Side-chain changes in an antibody Fv against snaclec agkicetin-C subunit beta-like

The starting design was an antibody Fv modelled against snaclec agkicetin-C subunit beta-like, from Labridae. All structures and effects on binding described here were computed, not measured.

Target sequence, possibly one domain of the protein: MEAVLVKENKTWEEALEYCRDRQSDLVSLMFEAAQKEVLKISNNSQTAQVWTGLRNLADSWLWVDGEKMMYQAWKGDEMPRCPALRHRCGALLPKEGRWESWDCTKKLNFVCHKFGGGN

Starting design: VH: QVQLVESGGGVVQPGRSLRLSCAASGFTLSSYNMHWVRQAPGKGLEWVAIIRRLFGRQYYADSVKGRFTISRDNSKNTLHLQMNSLRAEDTAIYYCARIPTGYYGGNDSSDGFVWGQGTTVTVSS VL: QSVLTQPPSVSEAPRQRVTISCSGSSSNIDLGDVNWYQQFPGKAPKLLIYYANKRASGVSDRFSGSKSGTSASLAISGLQSEDEAYYYCAAWDSSRFRMVFGGGTKLTVL

Structure prediction before any mutation:
């Protein structure tokens, strides 16, 4: 997997915009192998968590890039139901290898998919 | 500039195969999710298949699963639809399309949507 | 059998306003990724509205879109004879993991 850790502190929406301005998206962790690759690069993160493409919309957790959610790694082994309004973004905890709902307004390092090259 | 052009349609007998091509210009195919959508005579639009930019993952409508294969040739910047075991109900105009399929589209623009003009497939005895 | 439900036809007099409805579910319309297409006979679909309410480049401001929950609407004001066409709503469905279309609505300008 060709993912990019961005060592800039941004809200979830700012991080999404950053990735999408570069013909990419916030990372989807659709397989265990994809998560392992992202965990490796996330060891260099300056924040305890990193933003991912996990987003709760219409009471459903989704990958914002539209990828199918087949693999899950929620902290506590349970998908968060009815998260608080500000906690509808998903962060990866690199040390634990787990996902958690988090305050979307917090500024974290984040992971994009490989940037688009154009042409 | 940004353009999709379909080809490979024709008249074939039931049970036969046909391969559609879609030439893309003005953008790199592998950087986008690409779709085939069809329209039978006098009917509405029906989604057929997608190939996603990440890992080339492929998904199909139930009506074509196991018979059709979507693929892309990145060196030629072309999308393909291999159609095997064709049936009368596969008769349609087939469109190649670039359609965004992500969520929370704050940065997206209408330039992300591109349709070809279609190629006609007729399956008859 | 369409996942998204549209009226088969609507009609209205010139210069008037018409709305076309599209009913779906929490796995498609409610997610906000609703597109509207205009199609003339023998032509490819043309994008009018994307993400429920954003007008595509070059589309007249007489066209507008909205959504509420699991339903979406396309509104056309100042009707003109050249607006006679078929109109389709479309969305990506997260539970079926496929694109879904409405059955189409034929607009007649009286």
């Amino acid at each position: 997997m060709e993912a990019v850790l961005v060592k800039e502190n941004k809200t979830w929406e700012e991080a999404l915009e950053y990735c999408r301005d570069r013909q990419s998206d916030l990372v989807s962790l659709m397989f265990e192998a994809a998560q392992k690759e992202v965990l490796k690069i996330s060891n260099n993160s300056q924040t305890a968590q990193v933003w991912t493409g996990l987003r709760n919309l219409a009471d459903s957790w989704l990958w914002v890039d539209g990828e199918k959610m087949m693999y899950q790694a929620w902290k506590g082994d349970e998908m968060p139901r009815c998260p608080a309004l500000r906690h509808r973004c998903g962060a990866l905890l690199p040390k634990e290898g787990r996902w958690e709902s988090w305050d979307c307004t917090k500024k974290l390092n984040f992971v994009c998919h490989k940037f688009g090259g154009g042409n | 500039q940004v353009q999709l052009v379909e080809s490979g349609g024709g008249v074939v007998q039931p049970g036969r195969s046909l391969r559609l091509s879609c030439a893309a210009s003005g953008f790199t195919l592998s950087s986008y999710n690409m779709h085939w959508v069809r329209q039978a005579p006098g009917k509405g639009l029906e989604w057929v298949a997608i190939i996603r930019r990440l890992f080339g993952r492929q998904y199909y409508a139930d009506s074509v699963k196991g018979r059709f294969t979507i693929s892309r040739d990145n060196s030629k910047n072309t999308l393909h639809l291999q159609m095997n075991s064709l049936r009368a109900e596969d008769t349609a105009i087939y469109y190649c399309a670039r359609i965004p399929t992500g969520y929370y589209g704050g940065n997206d623009s209408s330039d992300g949507f591109v349709w070809g003009q279609g190629t006609t497939v007729t399956v008859s005895s | 059998q369409s996942v998204l439900t549209q009226p088969p036809s609507v009609s209205e007099a010139p210069r008037q306003r018409v709305t076309i409805s599209c009913s779906g579910s929490s796995s498609n319309i409610d997610l906000g990724d609703v597109n509207w297409y205009q199609q003339f006979p023998g032509k490819a679909p043309k994008l009018l509205i994307y993400y429920a309410n954003k007008r595509a480049s070059g589309v007249s401001d007489r066209f507008s879109g909205s959504k509420s929950g699991t339903s979406a609407s396309l509104a056309i004001s100042g009707l003109q004879s050249e607006d006679e066409a078929y109109y389709y709503c479309a969305a990506w469905d997260s539970s079926r993991f496929r694109m879904v279309f409405g059955g189409g609505t034929k607009l007649t300008v009286l």

Binder residues carry H: for the heavy chain or L: for the light chain, and target residues have no prefix. Numbering is sequential along each chain and follows no antibody scheme.

In the starting model, CDR-H3 placed H:Tyr103 against Leu62, Val64 and Gly66, and H:Tyr104 against Trp12, Glu13, Leu16, Arg55 and Leu57. In CDR-H2, H:Arg52 and H:Arg57 formed salt bridges with Glu67, while H:Phe55 rested on Met30 and Phe31. The light chain met Leu57, Ala58, Leu62 and the Gly66 to Lys68 stretch. Each mutant was made from and compared with the template, the best design up to that point.

Mutant 1. Changing H:tyrosine 103 to arginine, in CDR-H3, ranked far lower, and the complex could not be modelled reliably. The tyrosine had lain against Leu62, Val64 and Gly66, with its backbone hydrogen-bonded to Arg20 and to the backbone of Val64. A flexible, charged side chain was probably a poor substitute for a ring on this nonpolar patch, especially near the positive Arg20. The starting design remained the template.

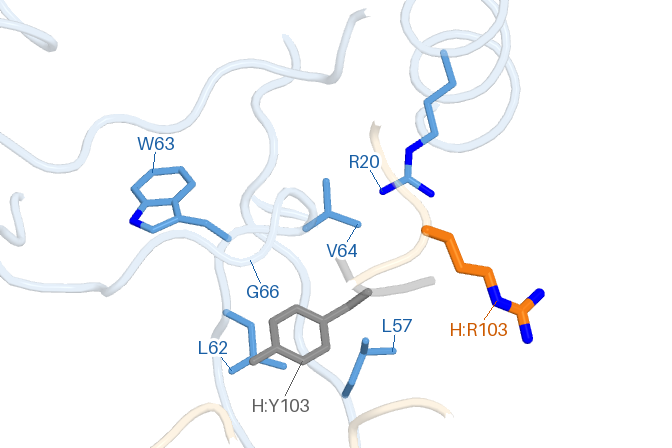
H:Tyr103 to arginine, laid onto the earlier pose near Arg20, Leu62, Val64 and Gly66, with the old side chain gray, the new one orange and target residues blue. Throughout, dashed lines are the polar contacts of just the one model drawn; a bond that most other predictions lack is treated as absent in the text.

Mutant 2. With H:glycine 102 changed to leucine, the modelled interface deteriorated sharply and no dependable pose emerged. This CDR-H3 glycine had only grazed Val64, Asp65 and Gly66. A side chain here may have crowded that target loop or disturbed a backbone shape that glycine adopts easily. The change was dropped.

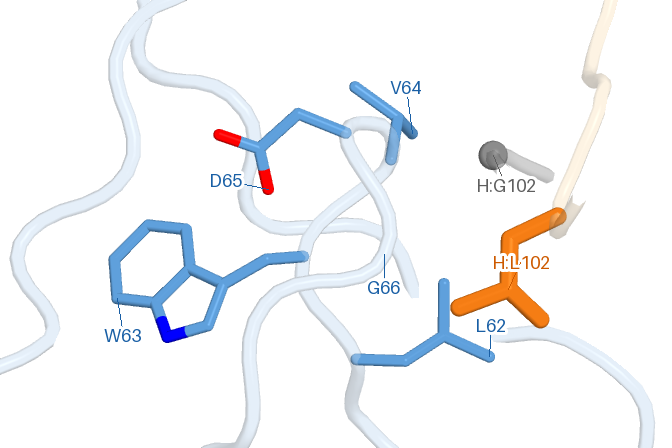
H:Gly102 to leucine, with Leu62, Val64, Asp65 and Gly66.

Mutant 3. H:asparagine 107 to leucine, together with L:leucine 31 to aspartate, was computed to be highly unfavorable and left the binder's placement uncertain. H:Asn107 in CDR-H3 had contacted Glu17 and hydrogen-bonded to Asp21, while L:Leu31 in CDR-L1 had covered Leu57 and Leu62. Putting a carboxylate against those leucines was a plausible cost, though the changes were not tested apart. Neither was kept.

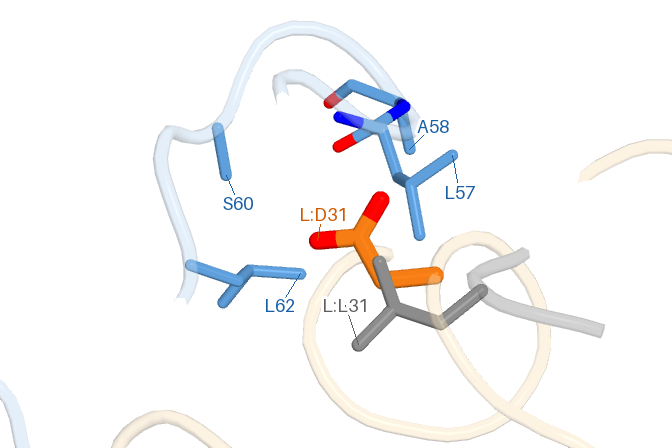
L:Leu31 to aspartate, laid onto the earlier pose beside Leu57, Ala58 and Leu62.

Mutant 4. The predicted effect of H:tyrosine 59 to histidine with H:glycine 102 to asparagine was strongly negative, and the model settled on no trustworthy arrangement. H:Tyr59 in CDR-H2 had made only glancing contact with Glu67 and Lys68. Given mutant 2, adding any sizeable side chain at H:102 looked suspect, although the histidine may have contributed. The template stood.

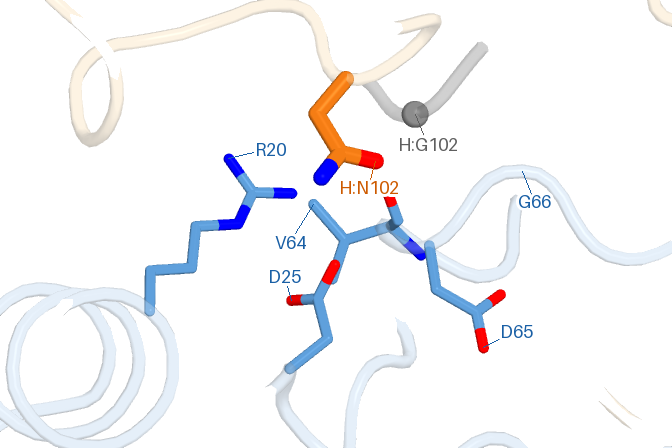
H:Gly102 to asparagine, laid onto the earlier pose near Arg20, Val64, Asp65 and Gly66.

Mutant 5. L:serine 26 to threonine and L:tryptophan 92 to asparagine were together predicted to be very harmful, leaving no credible model of the complex. The CDR-L1 serine had brushed Ala58, and the CDR-L3 tryptophan had brushed Gly66. Such light contacts did not explain the result, though the tryptophan may have supported the surrounding loops. Both changes were discarded.

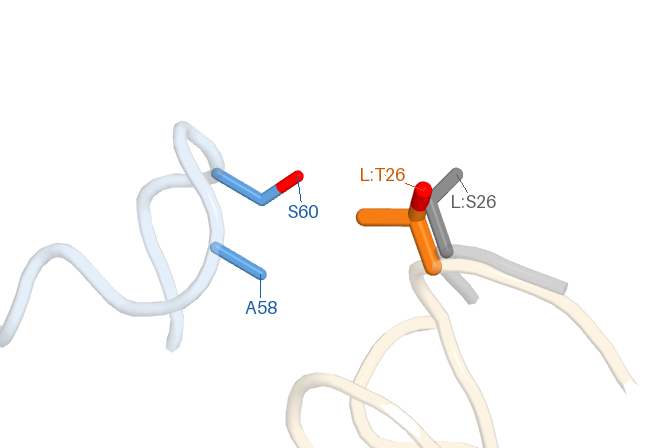
L:Ser26 to threonine, laid onto the earlier pose near Ala58 and Ser60.

Mutant 6. When H:leucine 54 was changed to isoleucine and H:asparagine 107 to alanine, the modelled interface improved. H:Leu54 in CDR-H2 had rested on His113, and H:Asn107 had engaged Glu17 and Asp21. Neither replacement touched the target consistently, and L:Asp30 lost its contact with Ala58. The contacts therefore did not account for the gain, but the hydrogen bond to Asp21 appeared dispensable. This mutant became the template.

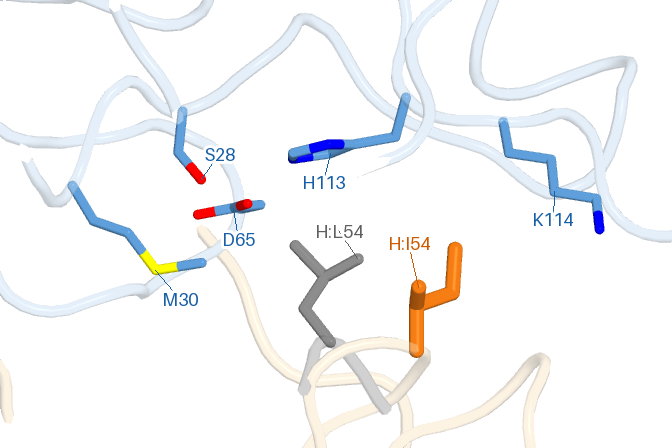
H:Leu54 to isoleucine, with Met30, Asp65, His113 and Lys114.

Mutant 7. L:leucine 31 to glycine ranked lower. The leucine had fitted against Leu57 and Leu62, whereas glycine merely skimmed Leu57 and Ala58. Removing the side chain presumably uncovered a hydrophobic patch that leucine had matched well. Leucine was retained.

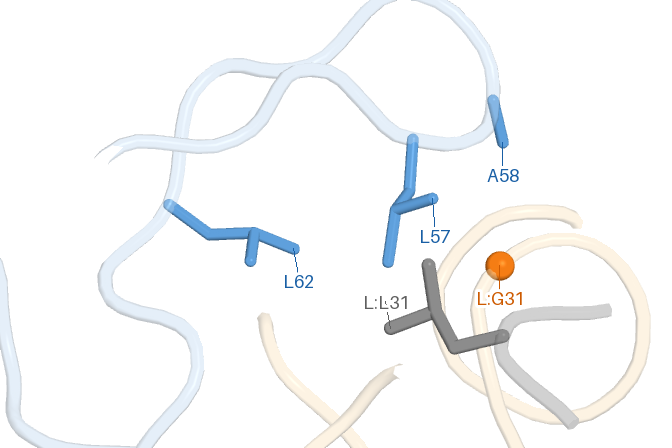
L:Leu31 to glycine, with Leu57, Ala58 and Leu62.

Mutant 8. Changing H:tyrosine 103 to valine and H:glycine 106 to aspartate, both in CDR-H3, was computed to be unfavorable. The tyrosine's backbone hydrogen bonds and its contacts with Leu57, Leu62, Val64 and Gly66 disappeared, and valine only grazed Asp21. H:Gly106 had lightly touched Arg20, but the aspartate found no stable partner, while H:Tyr32 gained contact with Gln23. The loop seemed to have left its seat, perhaps because valine was too short to replace the ring, although the aspartate could share the blame. The template was unchanged.

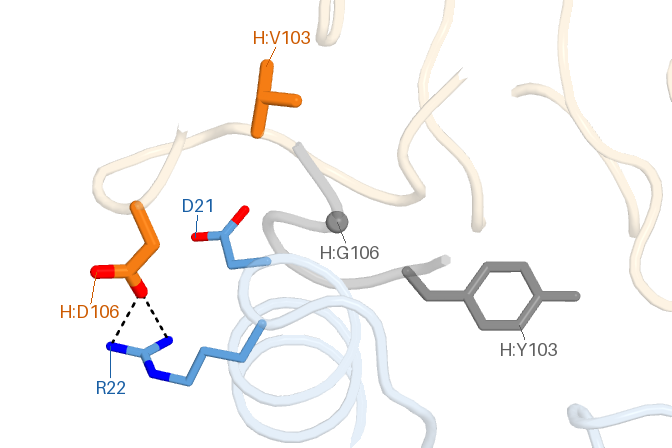
H:Tyr103 to valine and H:Gly106 to aspartate near Asp21 and Arg22, with the old binder laid onto the new pose.

Mutant 9. H:aspartate 108 to tyrosine, in CDR-H3, was predicted to be helpful. Despite its opposite charge, the aspartate had scarcely reached Arg20. The tyrosine both lay against that arginine and hydrogen-bonded to it. An aromatic ring can cover an arginine's long side chain or flat guanidinium group, and this probably gave more than a loosely placed negative charge. The change was carried into the template.

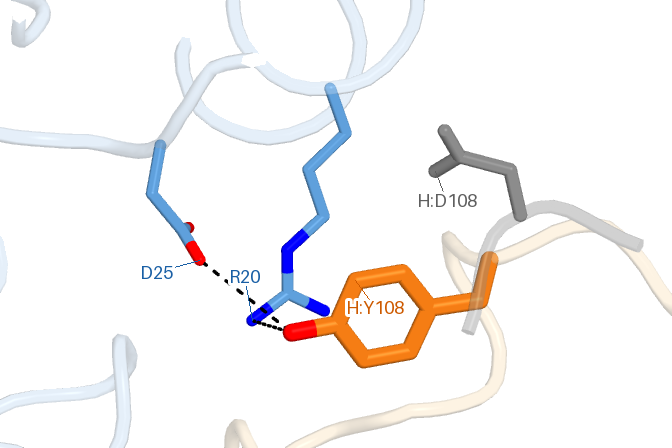
H:Asp108 to tyrosine, with Arg20 and Asp25.

Mutant 10. For H:phenylalanine 27 to leucine with L:aspartate 30 to tyrosine, the predicted effect was negative. In the current template, H:Phe27 in CDR-H1 touched Asn119 and L:Asp30 in CDR-L1 was again against Ala58. The leucine lost Asn119, and the tyrosine reached nothing beyond Ala58, though H:Ile54 picked up Met30. Losing the phenylalanine, which often supports the CDR-H1 fold, may have outweighed that addition, but its effect was not isolated. Neither change was adopted.

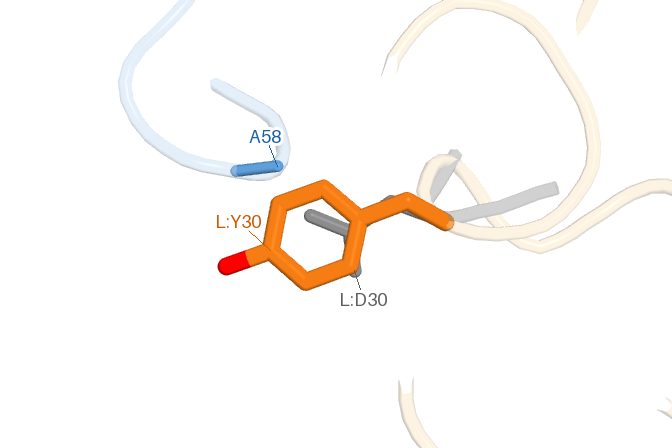
L:Asp30 to tyrosine, beside Ala58.

Mutant 11. H:arginine 52 to serine combined with H:phenylalanine 55 to leucine, both in CDR-H2, ranked much lower. The arginine had lain along Gly66 and Glu67, forming a salt bridge with Glu67 and a hydrogen bond to the Asp65 backbone. Serine managed only a hydrogen bond to Glu67. The leucine kept the phenylalanine's contacts with Met30 and Phe31 and added Met1. H:Arg53 gained Ser24 and a salt bridge with Asp25, while H:Arg57 lost Met30. Losing the long, positive side chain at H:52 seemed the likelier cause, and the pair was rejected.

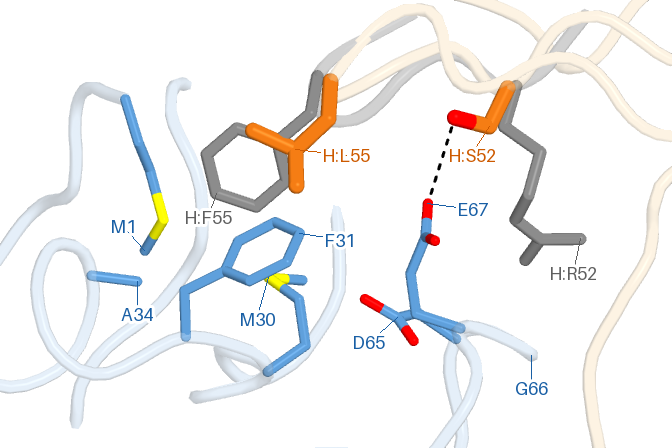
H:Phe55 to leucine and H:Arg52 to serine, with Met30, Phe31, Asp65 and Glu67.

Mutant 12. The modelled interface deteriorated when L:phenylalanine 97 was changed to proline. The CDR-L3 ring had rested on Glu67 and Lys68, but proline made only faint contact with Lys68, and H:Arg57 slipped off Met30. Proline probably covered too little of these long side chains and may also have constrained the loop. Phenylalanine stayed.

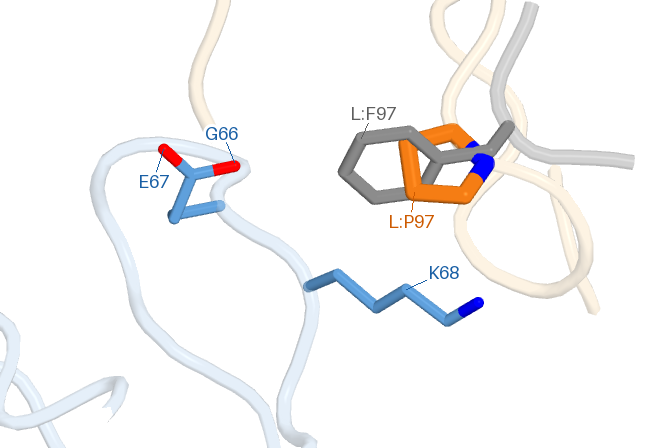
L:Phe97 to proline, with Gly66, Glu67 and Lys68.

Mutant 13. H:arginine 53 to tyrosine, made alongside H:isoleucine 54 to leucine, was computed to be strongly unfavorable. The CDR-H2 arginine had donated a hydrogen bond to the Lys114 backbone, whereas tyrosine just brushed Asp25, Asp65 and His113. H:Ile54 touched His113 in this template, and leucine kept that contact and added Glu67. H:Arg57 again lost Met30. Since leucine had been accommodated in the starting design, suspicion fell on removing a positive hydrogen-bond donor from acidic surroundings. The template was kept.

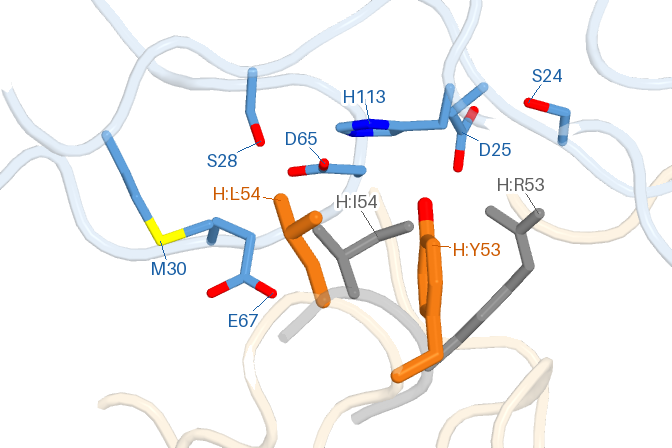
H:Arg53 to tyrosine and H:Ile54 to leucine, with Asp25, Asp65, Glu67 and His113.

Mutant 14. L:leucine 31 to phenylalanine was predicted to be harmful. The ring preserved the contacts with Leu57 and Leu62 and added Ala58, so lost contacts did not explain the result. As glycine had also ranked lower, the site seemed to prefer leucine's intermediate size and branched shape. The change was not kept.

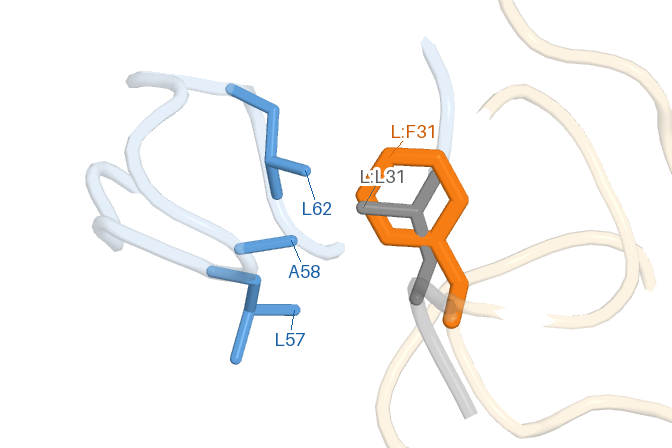
L:Leu31 to phenylalanine, with Leu57, Ala58 and Leu62.

Mutant 15. Changing H:arginine 52 to aspartate had a strongly negative predicted effect, and the binder could no longer be placed with confidence. Aspartate could reproduce neither the salt bridge to Glu67 nor the hydrogen bond donated to the Asp65 backbone, and it would likely be repelled by both acidic residues. This single change supported the reading of mutant 11. Arginine remained in the template.

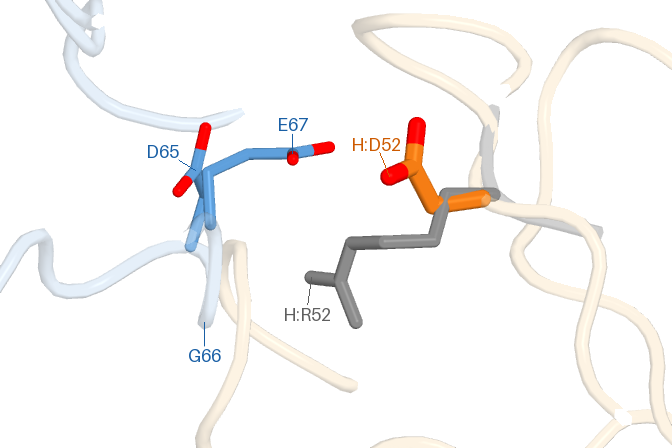
H:Arg52 to aspartate, laid onto the earlier pose beside Asp65, Gly66 and Glu67.

Mutant 16. H:isoleucine 54 to leucine with H:tyrosine 104 to leucine ranked higher. H:Leu54 reached Met30 and Glu67 as well as His113. In the template, H:Tyr104 had contacted Trp12, Glu13 and Leu16 and hydrogen-bonded to Glu13. H:Leu104 gave up Glu13, kept Trp12, Leu16 and the backbone hydrogen bond to Arg20, and added Arg55, Leu57 and Val64. L:Leu31 lost Leu62. A compact aliphatic side chain may have fitted this largely hydrophobic pocket better, but the gain could not be divided between the changes. Both entered the template.

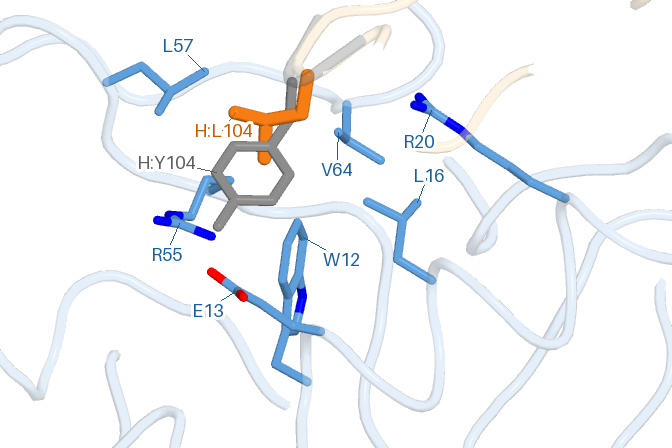
H:Tyr104 to leucine, with Trp12, Glu13, Leu16, Arg20, Arg55, Leu57 and Val64.

Mutant 17. With H:threonine 28 changed to leucine and L:leucine 31 to tryptophan, the modelled interface deteriorated severely, and no reliable complex was obtained. The CDR-H1 threonine had only skirted Gly117 and Gly118, while L:Leu31 had rested on Leu57. Tryptophan may have been too bulky where phenylalanine had already ranked lower, though the heavy-chain change could also have mattered. Neither was carried forward.

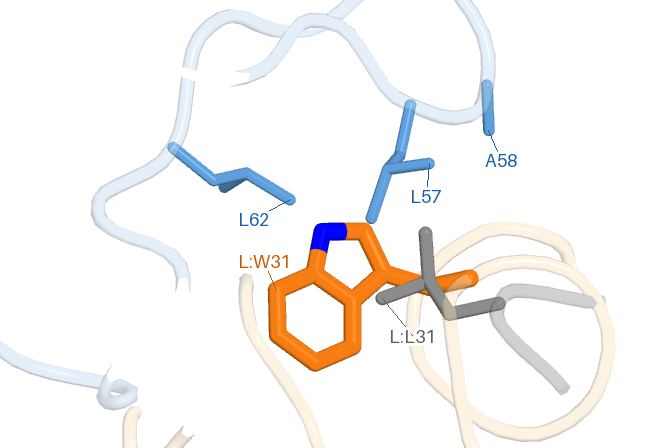
L:Leu31 to tryptophan, laid onto the earlier pose beside Leu57, Ala58 and Leu62.

Mutant 16 was the best design overall. It ranked far higher than the start, and its interface was predicted with confidence. It differed from the start by H:tyrosine 104 to leucine, H:asparagine 107 to alanine and H:aspartate 108 to tyrosine, since H:54 had returned to leucine.

Final design: VH: QVQLVESGGGVVQPGRSLRLSCAASGFTLSSYNMHWVRQAPGKGLEWVAIIRRLFGRQYYADSVKGRFTISRDNSKNTLHLQMNSLRAEDTAIYYCARIPTGYLGGAYSSDGFVWGQGTTVTVSS VL: QSVLTQPPSVSEAPRQRVTISCSGSSSNIDLGDVNWYQQFPGKAPKLLIYYANKRASGVSDRFSGSKSGTSASLAISGLQSEDEAYYYCAAWDSSRFRMVFGGGTKLTVL

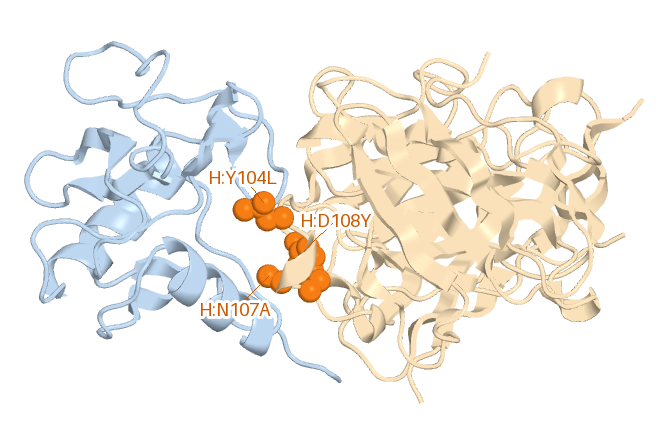
The whole final complex, with the target pale blue, the binder pale orange and side chains that differ from the start as orange spheres.

The predictions favored a CDR-H3 that covered the target's hydrophobic patch and engaged Arg20. That meant tyrosine at H:103 over Leu57, Leu62, Val64 and Gly66, leucine at H:104 against Trp12 and Leu16, and tyrosine at H:108 hydrogen-bonded to Arg20 and, in the final model, Asp25. Glycine was preferred at H:102, and alanine sufficed at H:107 beside Leu16.

In CDR-H2, they favored arginine at H:52 for Glu67 and the Asp65 backbone and, less certainly, arginine at H:53 for the Gln23 and Lys114 backbones. Nonpolar side chains at H:54 and H:55 covered Met30, Phe31 and His113. The light chain fared best with leucine at L:31 against Leu57 and phenylalanine at L:97 against Lys68.

The predictions argued against charge on the hydrophobic patch, an acidic or short residue at H:52, added bulk at H:102, proline at L:97, and either removing or enlarging the side chain at L:31.